Designing a nanobody against SdhE

The target is the FAD assembly factor SdhE from Chromatiaceae. The site considered here is mostly helical and is formed by two stretches of the chain.

Target sequence: MNAIQPDANDCMTLPRLRWQCRRGMLELDELLGRFLDCGYPELSPAEQRAFVALLETADPQLHDWFMARSQPPEPSQRALIAHILAVAQAAPHPR

The starting binder is a nanobody of 112 residues: EVQLVESGGGLVQAGGSLRLSCVASGISVSSSILAWYRQPPGNERDWVATILARATVYADSVKGRFTVSRDNAKNTLYLQMNSLEPEDTATYYCWDDDRKIWGQGTLVTVSS

The two are predicted to dock like this:
């Protein structure tokens, strides 16, 4: 017997998620915003939940992970950081 | 109950190739976030690769040499390792991110 029922609204709304992606640092805003546009829709629901959890990371720590100054401790964090960077590099032009 | 069972490890000469398997039960490899890790002797576990629904991402140290794939009919995740180097010597683990479950590991030894 399940102790917790699934939330009927499993997906965070895009406006709320976009707000959470605005960190006030140019590098973070560009990486997260592009990923929200180009990578996030292709994630499974489980992967989307992992991305939302990643956004709870403090800005200095998140920036250090993207700059390879330290490594995320959790396996899903490591995969998502690498995936976000890959999506940013796949874009044809920075504009 | 969820289980991950790795196999295919062994002794291989530098420059050689090896394919590891991770057979899953209790989950579907097609709908799970799955990863390969490795633990070199005397060191911490290092991330190798993660397979997502529409992407596979690799650590820089293995990019171009290792390939992850899956066979949904056999519920199996694969790690194809080419151009092996002695630095690739490690116990390789399969990881299910949703359930935080490791397999038991399979040892790969690359001799020079």
């Amino acid at each position: 017997m399940n102790a917790i029922q699934p939330d009927a609204n499993d997906c965070m709304t895009l406006p709320r998620l976009r707000w959470q992606c605005r960190r006030g640092m140019l590098e973070l805003d560009e990486l997260l915003g592009r990923f929200l546009d180009c990578g996030y829709p292709e994630l499974s629901p489980a992967e989307q939940r992992a991305f939302v959890a990643l956004l709870e990371t403090a800005d200095p720590q998140l920036h250090d992970w993207f700059m390879a100054r330290s490594q995320p401790p959790e396996p899903s964090q490591r995969a998502l950081i690498a995936h976000i960077l890959a999506v940013a590099q796949a874009a044809p032009h920075p504009r | 109950e969820v289980q991950l069972v790795e196999s295919g490890g062994g002794l291989v000469q530098a420059g050689g190739s090896l394919r590891l398997s991770c057979v899953a039960s209790g989950i579907s490899v097609s709908s799970s976030i799955l990863a390969w890790y490795r633990q070199p002797p005397g060191n911490e576990r290092d991330w190798v690769a993660t397979i997502l629904a529409r992407a596979t991402v690799y650590a820089d140290s293995v990019k171009g040499r290792f390939t992850v794939s899956r066979d949904n009919a056999k519920n199996t995740l694969y790690l194809q390792m080419n151009s092996l180097e002695p630095e690739d010597t490690a116990t390789y683990y399969c990881w299910d991110d949703d359930r935080k479950i490791w397999g038991q590991g399979t040892l790969v030894t690359v001799s020079s």

Residues are numbered sequentially along each chain, not by an antibody scheme. The two stretches of the target run from Glu42 to Ala50 and from Pro75 to His83. Every structure and outcome below comes from computation, not from measurement. Each mutant is made from the working design, meaning the best so far, and compared with it. All changes are in the binder, which begins without a reliably predicted position on the target.

1. Q: Ala55, in CDR2, has no contacts that can be assigned. What does Ala55Gly do? A: The change is computed to be unfavorable, and the starting sequence remains the working design. The mutant's placement is still uncertain. Glycine may loosen the loop, but there are no contacts to support an explanation.

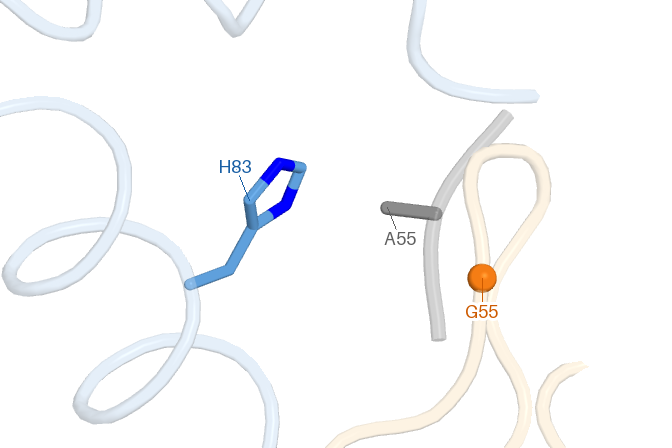
Ala55Gly near target His83, with the old side chain gray, the new one orange and target residues blue, as in all the close-ups. In every panel, a dashed line is a polar contact in that particular model; the text counts only contacts that most of the models share.

2. Q: Val57, also in CDR2, likewise has no known partner. How does Val57Met fare? A: It is computed to be unfavorable and is dropped. The longer side chain brings no dependable docking, so the cause remains unclear.

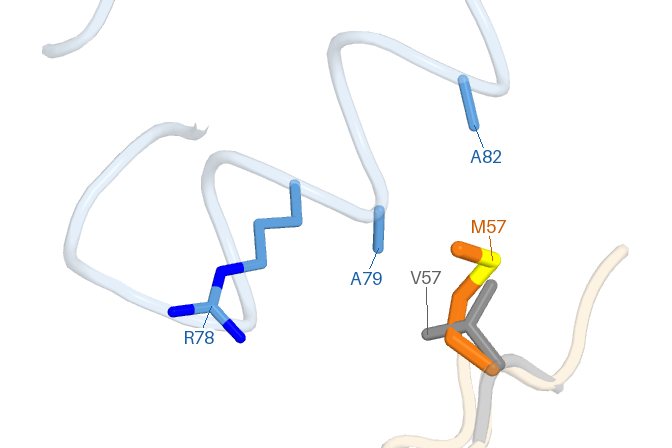
Val57Met with target Arg78, Ala79 and Ala82, the old binder laid onto the mutant's pose.

3. Q: Ser31 in CDR1, Ala53 and Arg54 in CDR2, and Arg99 in CDR3 have no established contacts. What follows from Ser31His, Ala53His, Arg54Leu and Arg99Lys together? A: The combination is computed to be favorable and becomes the working design. A credible pose appears. His31 rests against target Ser44 and hydrogen-bonds to it through its own backbone. His53 bonds to the backbone of target Glu42, while leaning on target Glu47 and making a backbone hydrogen bond to it. Leu54 touches target Glu42, and Lys99 has no lasting partner. The new contacts plausibly anchor the binder, though no single change can take the credit.

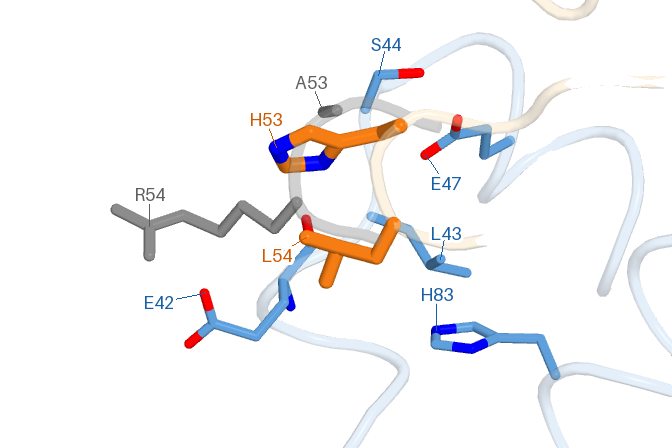
Ala53His and Arg54Leu beside target Glu42, Leu43, Ser44, Glu47 and His83.

4. Q: Leu54 lies against target Glu42. What happens with Leu54Ser? A: This is computed to be strongly unfavorable, and Leu54 stays. The binder no longer docks reliably. Leucine may cover the nonpolar stem of the glutamate or support the loop's shape in a way that small, polar serine cannot.

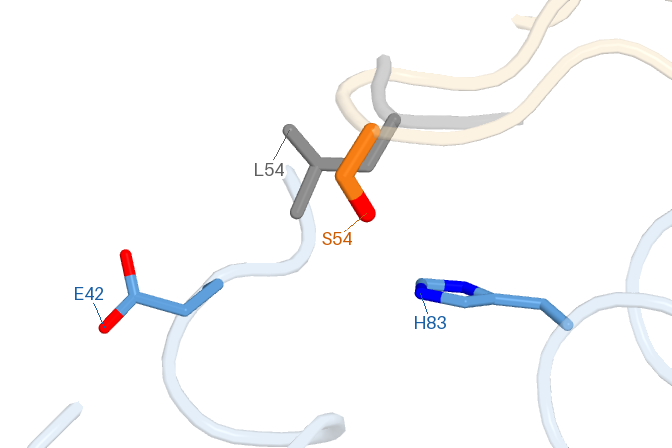
Leu54Ser with target Glu42 and His83.

5. Q: Thr50 touches target Pro75 and Ala79, His53 bonds to target Glu42 and Glu47, Val57 meets target Ala79, and Asp98 forms a salt bridge with target Arg49. What is the effect of Thr50Ala, His53Lys, Val57Gly and Asp98Gly? A: The set is computed to be highly unfavorable and is discarded. No trustworthy pose survives. Trimming side chains and removing a charge pair probably strips away too much at once, but the blame cannot be apportioned.

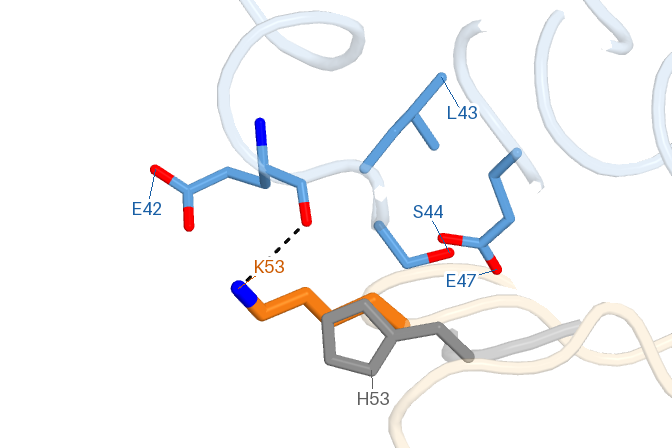
His53Lys among target Glu42, Leu43, Ser44 and Glu47.

6. Q: Thr50, in CDR2, sits against target Pro75 and Ala79. How does Thr50Leu compare? A: Computed to be strongly favorable, this mutant becomes the working design. Leu50 contacts target Pro75 and Ser76. The binder's framework Trp47 now meets target Pro75 as its Tyr37 leaves, and Ile33 leaves target Ser76. His53 gives up its bond to the backbone of target Glu42 but nestles against that residue and target His83. A larger, wholly nonpolar side chain likely suits the proline ring better and reseats the surrounding interface.

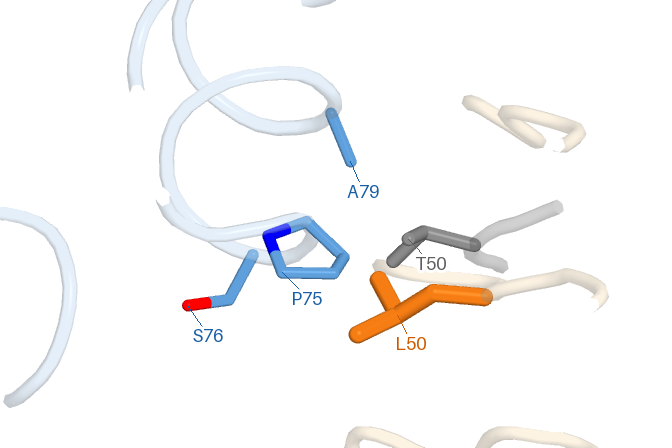
Thr50Leu with target Pro75, Ser76 and Ala79.

7. Q: His53 now fits among target Glu42, Leu43, Glu47 and His83, bonding to Glu47 through both side chain and backbone. What does His53Arg do? A: The change is computed to be unfavorable, so histidine is kept. Arg53 retains the backbone bond to target Glu47 and bonds to the backbone of target Glu42, but loses the close packing. New contacts from Ile33 to target Ala46 and from Leu54 to target His83 do not compensate. Despite the acidic neighbors, a compact ring seems more useful here than a long, charged chain.

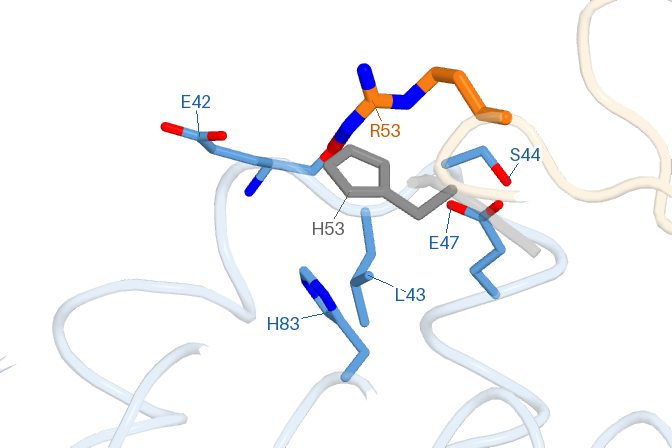
His53Arg with target Glu42, Leu43, Ser44, Glu47 and His83.

8. Q: Asp98, in CDR3, touches target Ala46 and pairs with target Arg49. How does Asp98Glu fare? A: The longer acid is computed to be unfavorable and is not adopted. Glu98 keeps the salt bridge and lies along target Arg49, leaving Ala46. His31 loses its hold on target Ser44 and Leu52 leaves target Leu80, although Ile33, His53 and Leu54 pick up other contacts. The extra methylene may nudge the binder out of its better position.

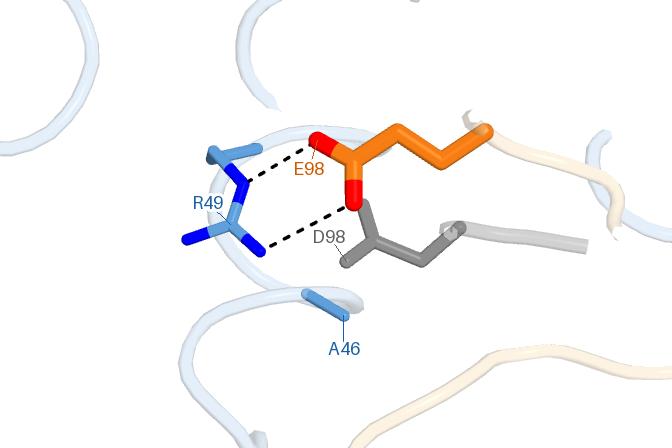
Asp98Glu with target Ala46 and Arg49.

9. Q: Val29 has no steady partner, His31 holds target Ser44, Leu50 covers target Pro75 and Ser76, and His53 sits among target Glu42, Leu43, Glu47 and His83. What comes of Val29Ile, His31Ser, Leu50Thr and His53Arg? A: Together they are computed to be unfavorable, and the working design stands. Ile29 stays free of steady contact, and Ser31 keeps only the backbone bond to target Ser44. Thr50 bonds to the backbone of target Pro75, and Arg53 gains a salt bridge with target Glu42. However, Trp47 leaves target Pro75, Val57 leaves target Arg78, and Asp97 comes near the like charge of target Glu74. The added polar bonds apparently fail to repay the lost packing, in keeping with the single changes at positions 50 and 53.

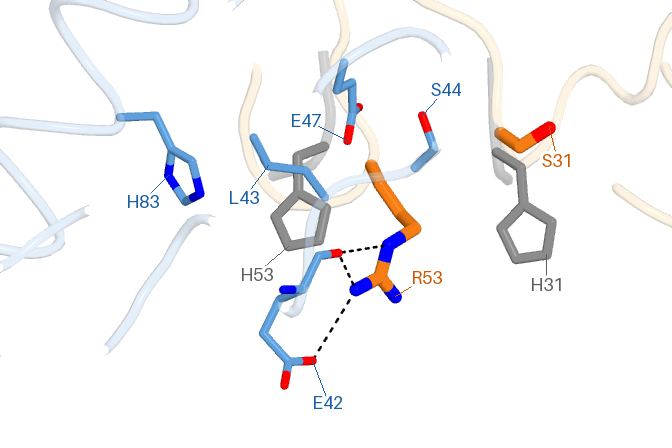
His53Arg and His31Ser near target Glu42, Leu43, Ser44, Glu47 and His83.

10. Q: Ala55 touches target Ala79 and His83. What is the result of Ala55Val? A: Valine is computed to be favorable and is carried into the working design. It has the same partners, while His53 loses its side-chain bond and packing with target Glu47 but keeps the backbone bond. The contacts alone do not explain the gain. Valine may fill the space against the helix more fully.

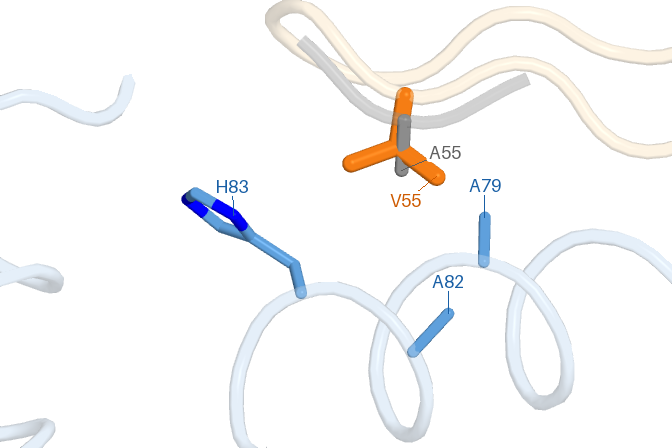
Ala55Val with target Ala79, Ala82 and His83.

11. Q: His31 holds target Ser44, Ser32 grazes target Glu47, Leu52 touches target Glu47, Ala79 and Leu80, and Val57 meets target Arg78 and Ala79. What do His31Ser, Ser32Arg, Leu52Gly and Val57Ile do? A: This mutant is computed to be very unfavorable and is set aside. Its placement becomes uncertain. Removing the Leu52 side chain, which spans both stretches of the site, is a plausible cause, but that change is not tested alone.

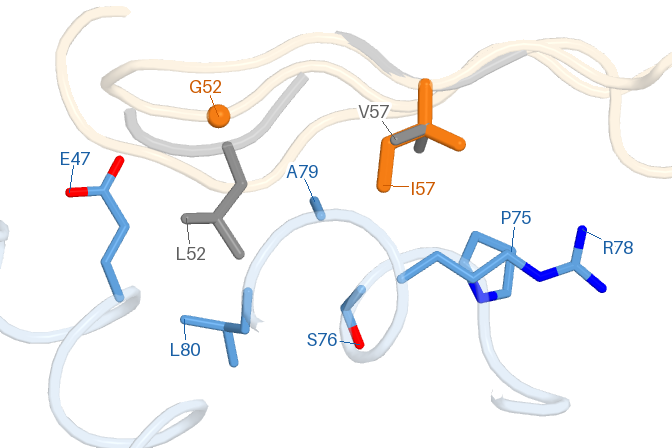
Val57Ile and Leu52Gly near target Glu47, Arg78, Ala79 and Leu80, the mutant laid onto the earlier design's pose.

12. Q: Asp98 still contacts target Ala46 and pairs with target Arg49. What about Asp98Tyr? A: The change is computed to be unfavorable, and aspartate remains. Tyr98 touches both residues, with a hydrogen bond to Arg49 replacing the salt bridge. The binder's Lys99 no longer sits close to that arginine's like charge, but this is not enough. Taken with the glutamate result, this suggests that both negative charge and short reach matter.

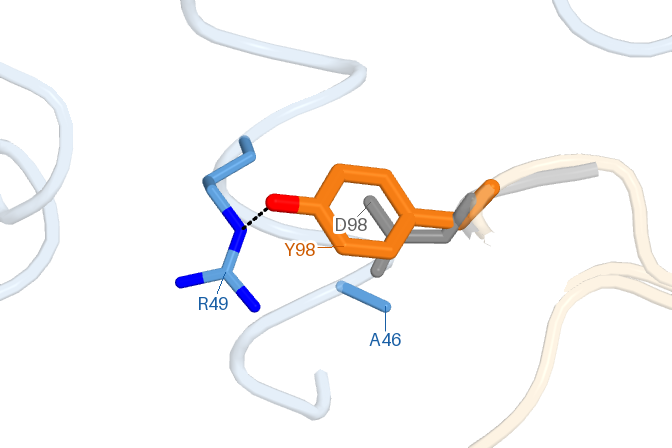
Asp98Tyr with target Ala46 and Arg49.

13. Q: Ser30 brushes target Glu47, Ile33 rests against it, Asp97 just reaches target Ser76, and Asp98 engages target Ala46 and Arg49. How do Ser30Thr, Ile33Met, Asp97Trp and Asp98Glu fare? A: They are computed to be strongly unfavorable, and none is kept. The binder loses its defined position. Glu98 is already a liability alone, and the other, larger side chains may add crowding, though their separate effects are unknown.

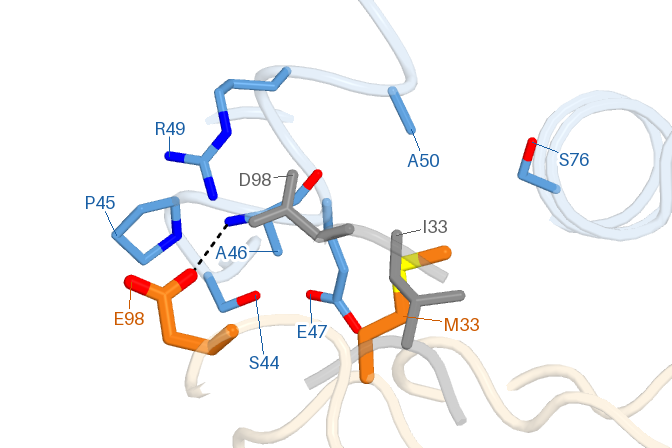
Ile33Met and Asp98Glu near target Ala46, Glu47, Arg49 and Ser76.

14. Q: His31 holds target Ser44, His53 contacts target Glu42, Leu43, Glu47 and His83, Val57 meets target Arg78 and Ala79, and Asp97 skims target Ser76. What follows from His31Thr, His53Asn, Val57Tyr and Asp97Gln? A: The outcome is computed to be highly unfavorable, leaving the working design as it is. Asn53 hydrogen-bonds to target His83, Tyr57 to the backbone of target Ala79, and Gln97 to target Ser76. Yet Thr31 only grazes target Ser44 and Ala46, and Val55 loses target Ala79 and His83. New hydrogen bonds again seem a poor trade for a close fit, though no one change can be blamed.

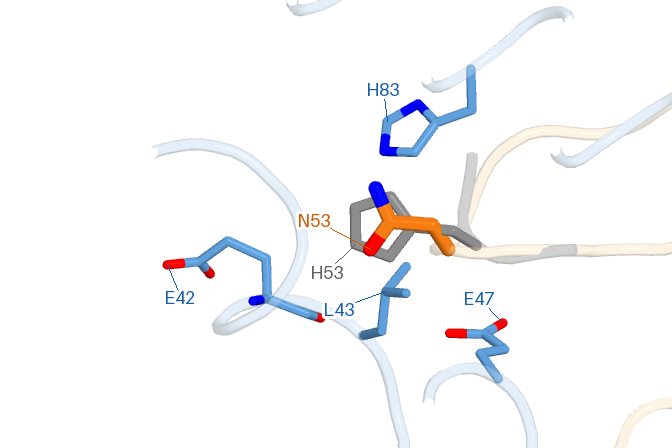
His53Asn with target Glu42, Leu43, Glu47 and His83.

15. Q: Ile33, in CDR1, rests against target Glu47. What does Ile33Val do? A: Removing this one methylene is computed to be strongly unfavorable, so Ile33 stays. Val33 still touches target Glu47, but the binder shifts on the target. Isoleucine may act as a spacer that sets how the surfaces meet, although the local contact does not explain so large an effect.

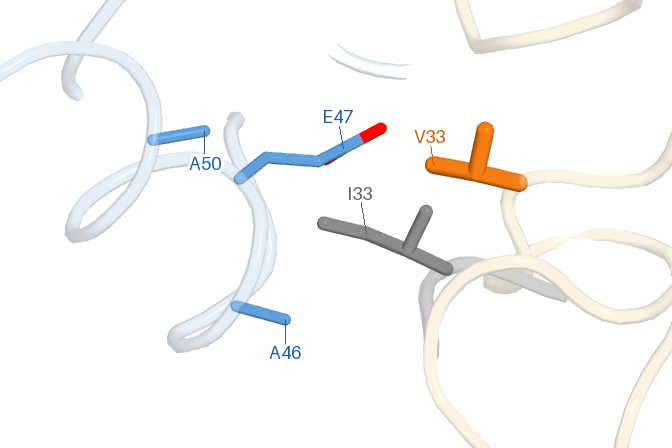
Ile33Val with target Ala46, Glu47 and Ala50.

16. Q: His31 lies against target Ser44 and bonds to it through its backbone. How does His31Leu compare? A: The change is computed to be about neutral, and the working design keeps histidine. Leu31 preserves both interactions, and Asp97 gains a hydrogen bond to target Ser76. A backbone bond needs no particular side chain, and leucine apparently covers the serine about as well.

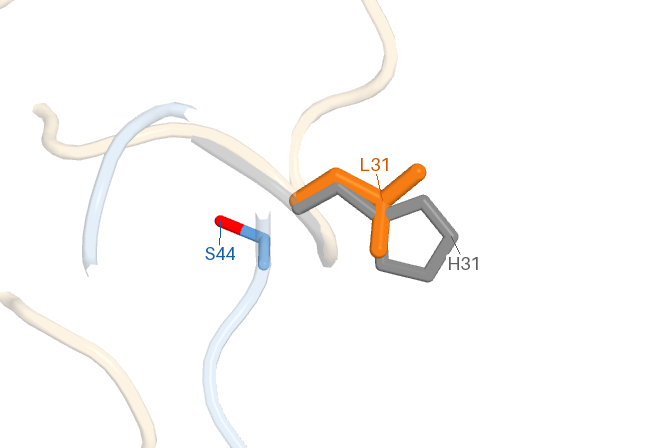
His31Leu with target Ser44.

The best design overall is mutant 10, which carries Ser31His, Thr50Leu, Ala53His, Arg54Leu, Ala55Val and Arg99Lys. It is computed to be far more favorable than the start, and its interface is predicted with confidence.

Final sequence: EVQLVESGGGLVQAGGSLRLSCVASGISVSHSILAWYRQPPGNERDWVALILHLVTVYADSVKGRFTVSRDNAKNTLYLQMNSLEPEDTATYYCWDDDKKIWGQGTLVTVSS

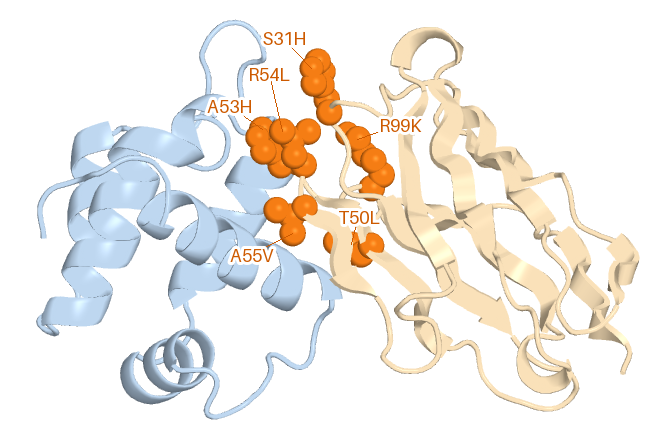
The final complex, with the target pale blue, the binder pale orange and the side chains that differ from the start as orange spheres.

The predictions favor a binder that lays nonpolar side chains, mostly from CDR2, along the target's Pro75 to His83 helix. Leu50 and framework Trp47 cover target Pro75, Val55 meets target Ala79 and His83, and Val57 meets target Arg78 and Ala79. Leu52 spans target Glu47, Ala79 and Leu80. At position 54, leucine is preferred to serine, although it has no steady contact in the final model.

Along the target's Glu42 to Arg49 stretch, the predictions favor a compact histidine at binder position 53, the full length of isoleucine at 33, and a short acid at 98 to pair with target Arg49. Position 31 accepts histidine or leucine, with its backbone bonded to target Ser44. Lys99 remains near the like charge of target Arg49, and its own effect is untested.

The models argue against shrinking the side chains at binder positions 33, 50, 54 and 55, placing arginine at 53, and lengthening or neutralizing Asp98. Mutants that give up close packing for extra hydrogen bonds or salt bridges are predicted to fare worse on this surface.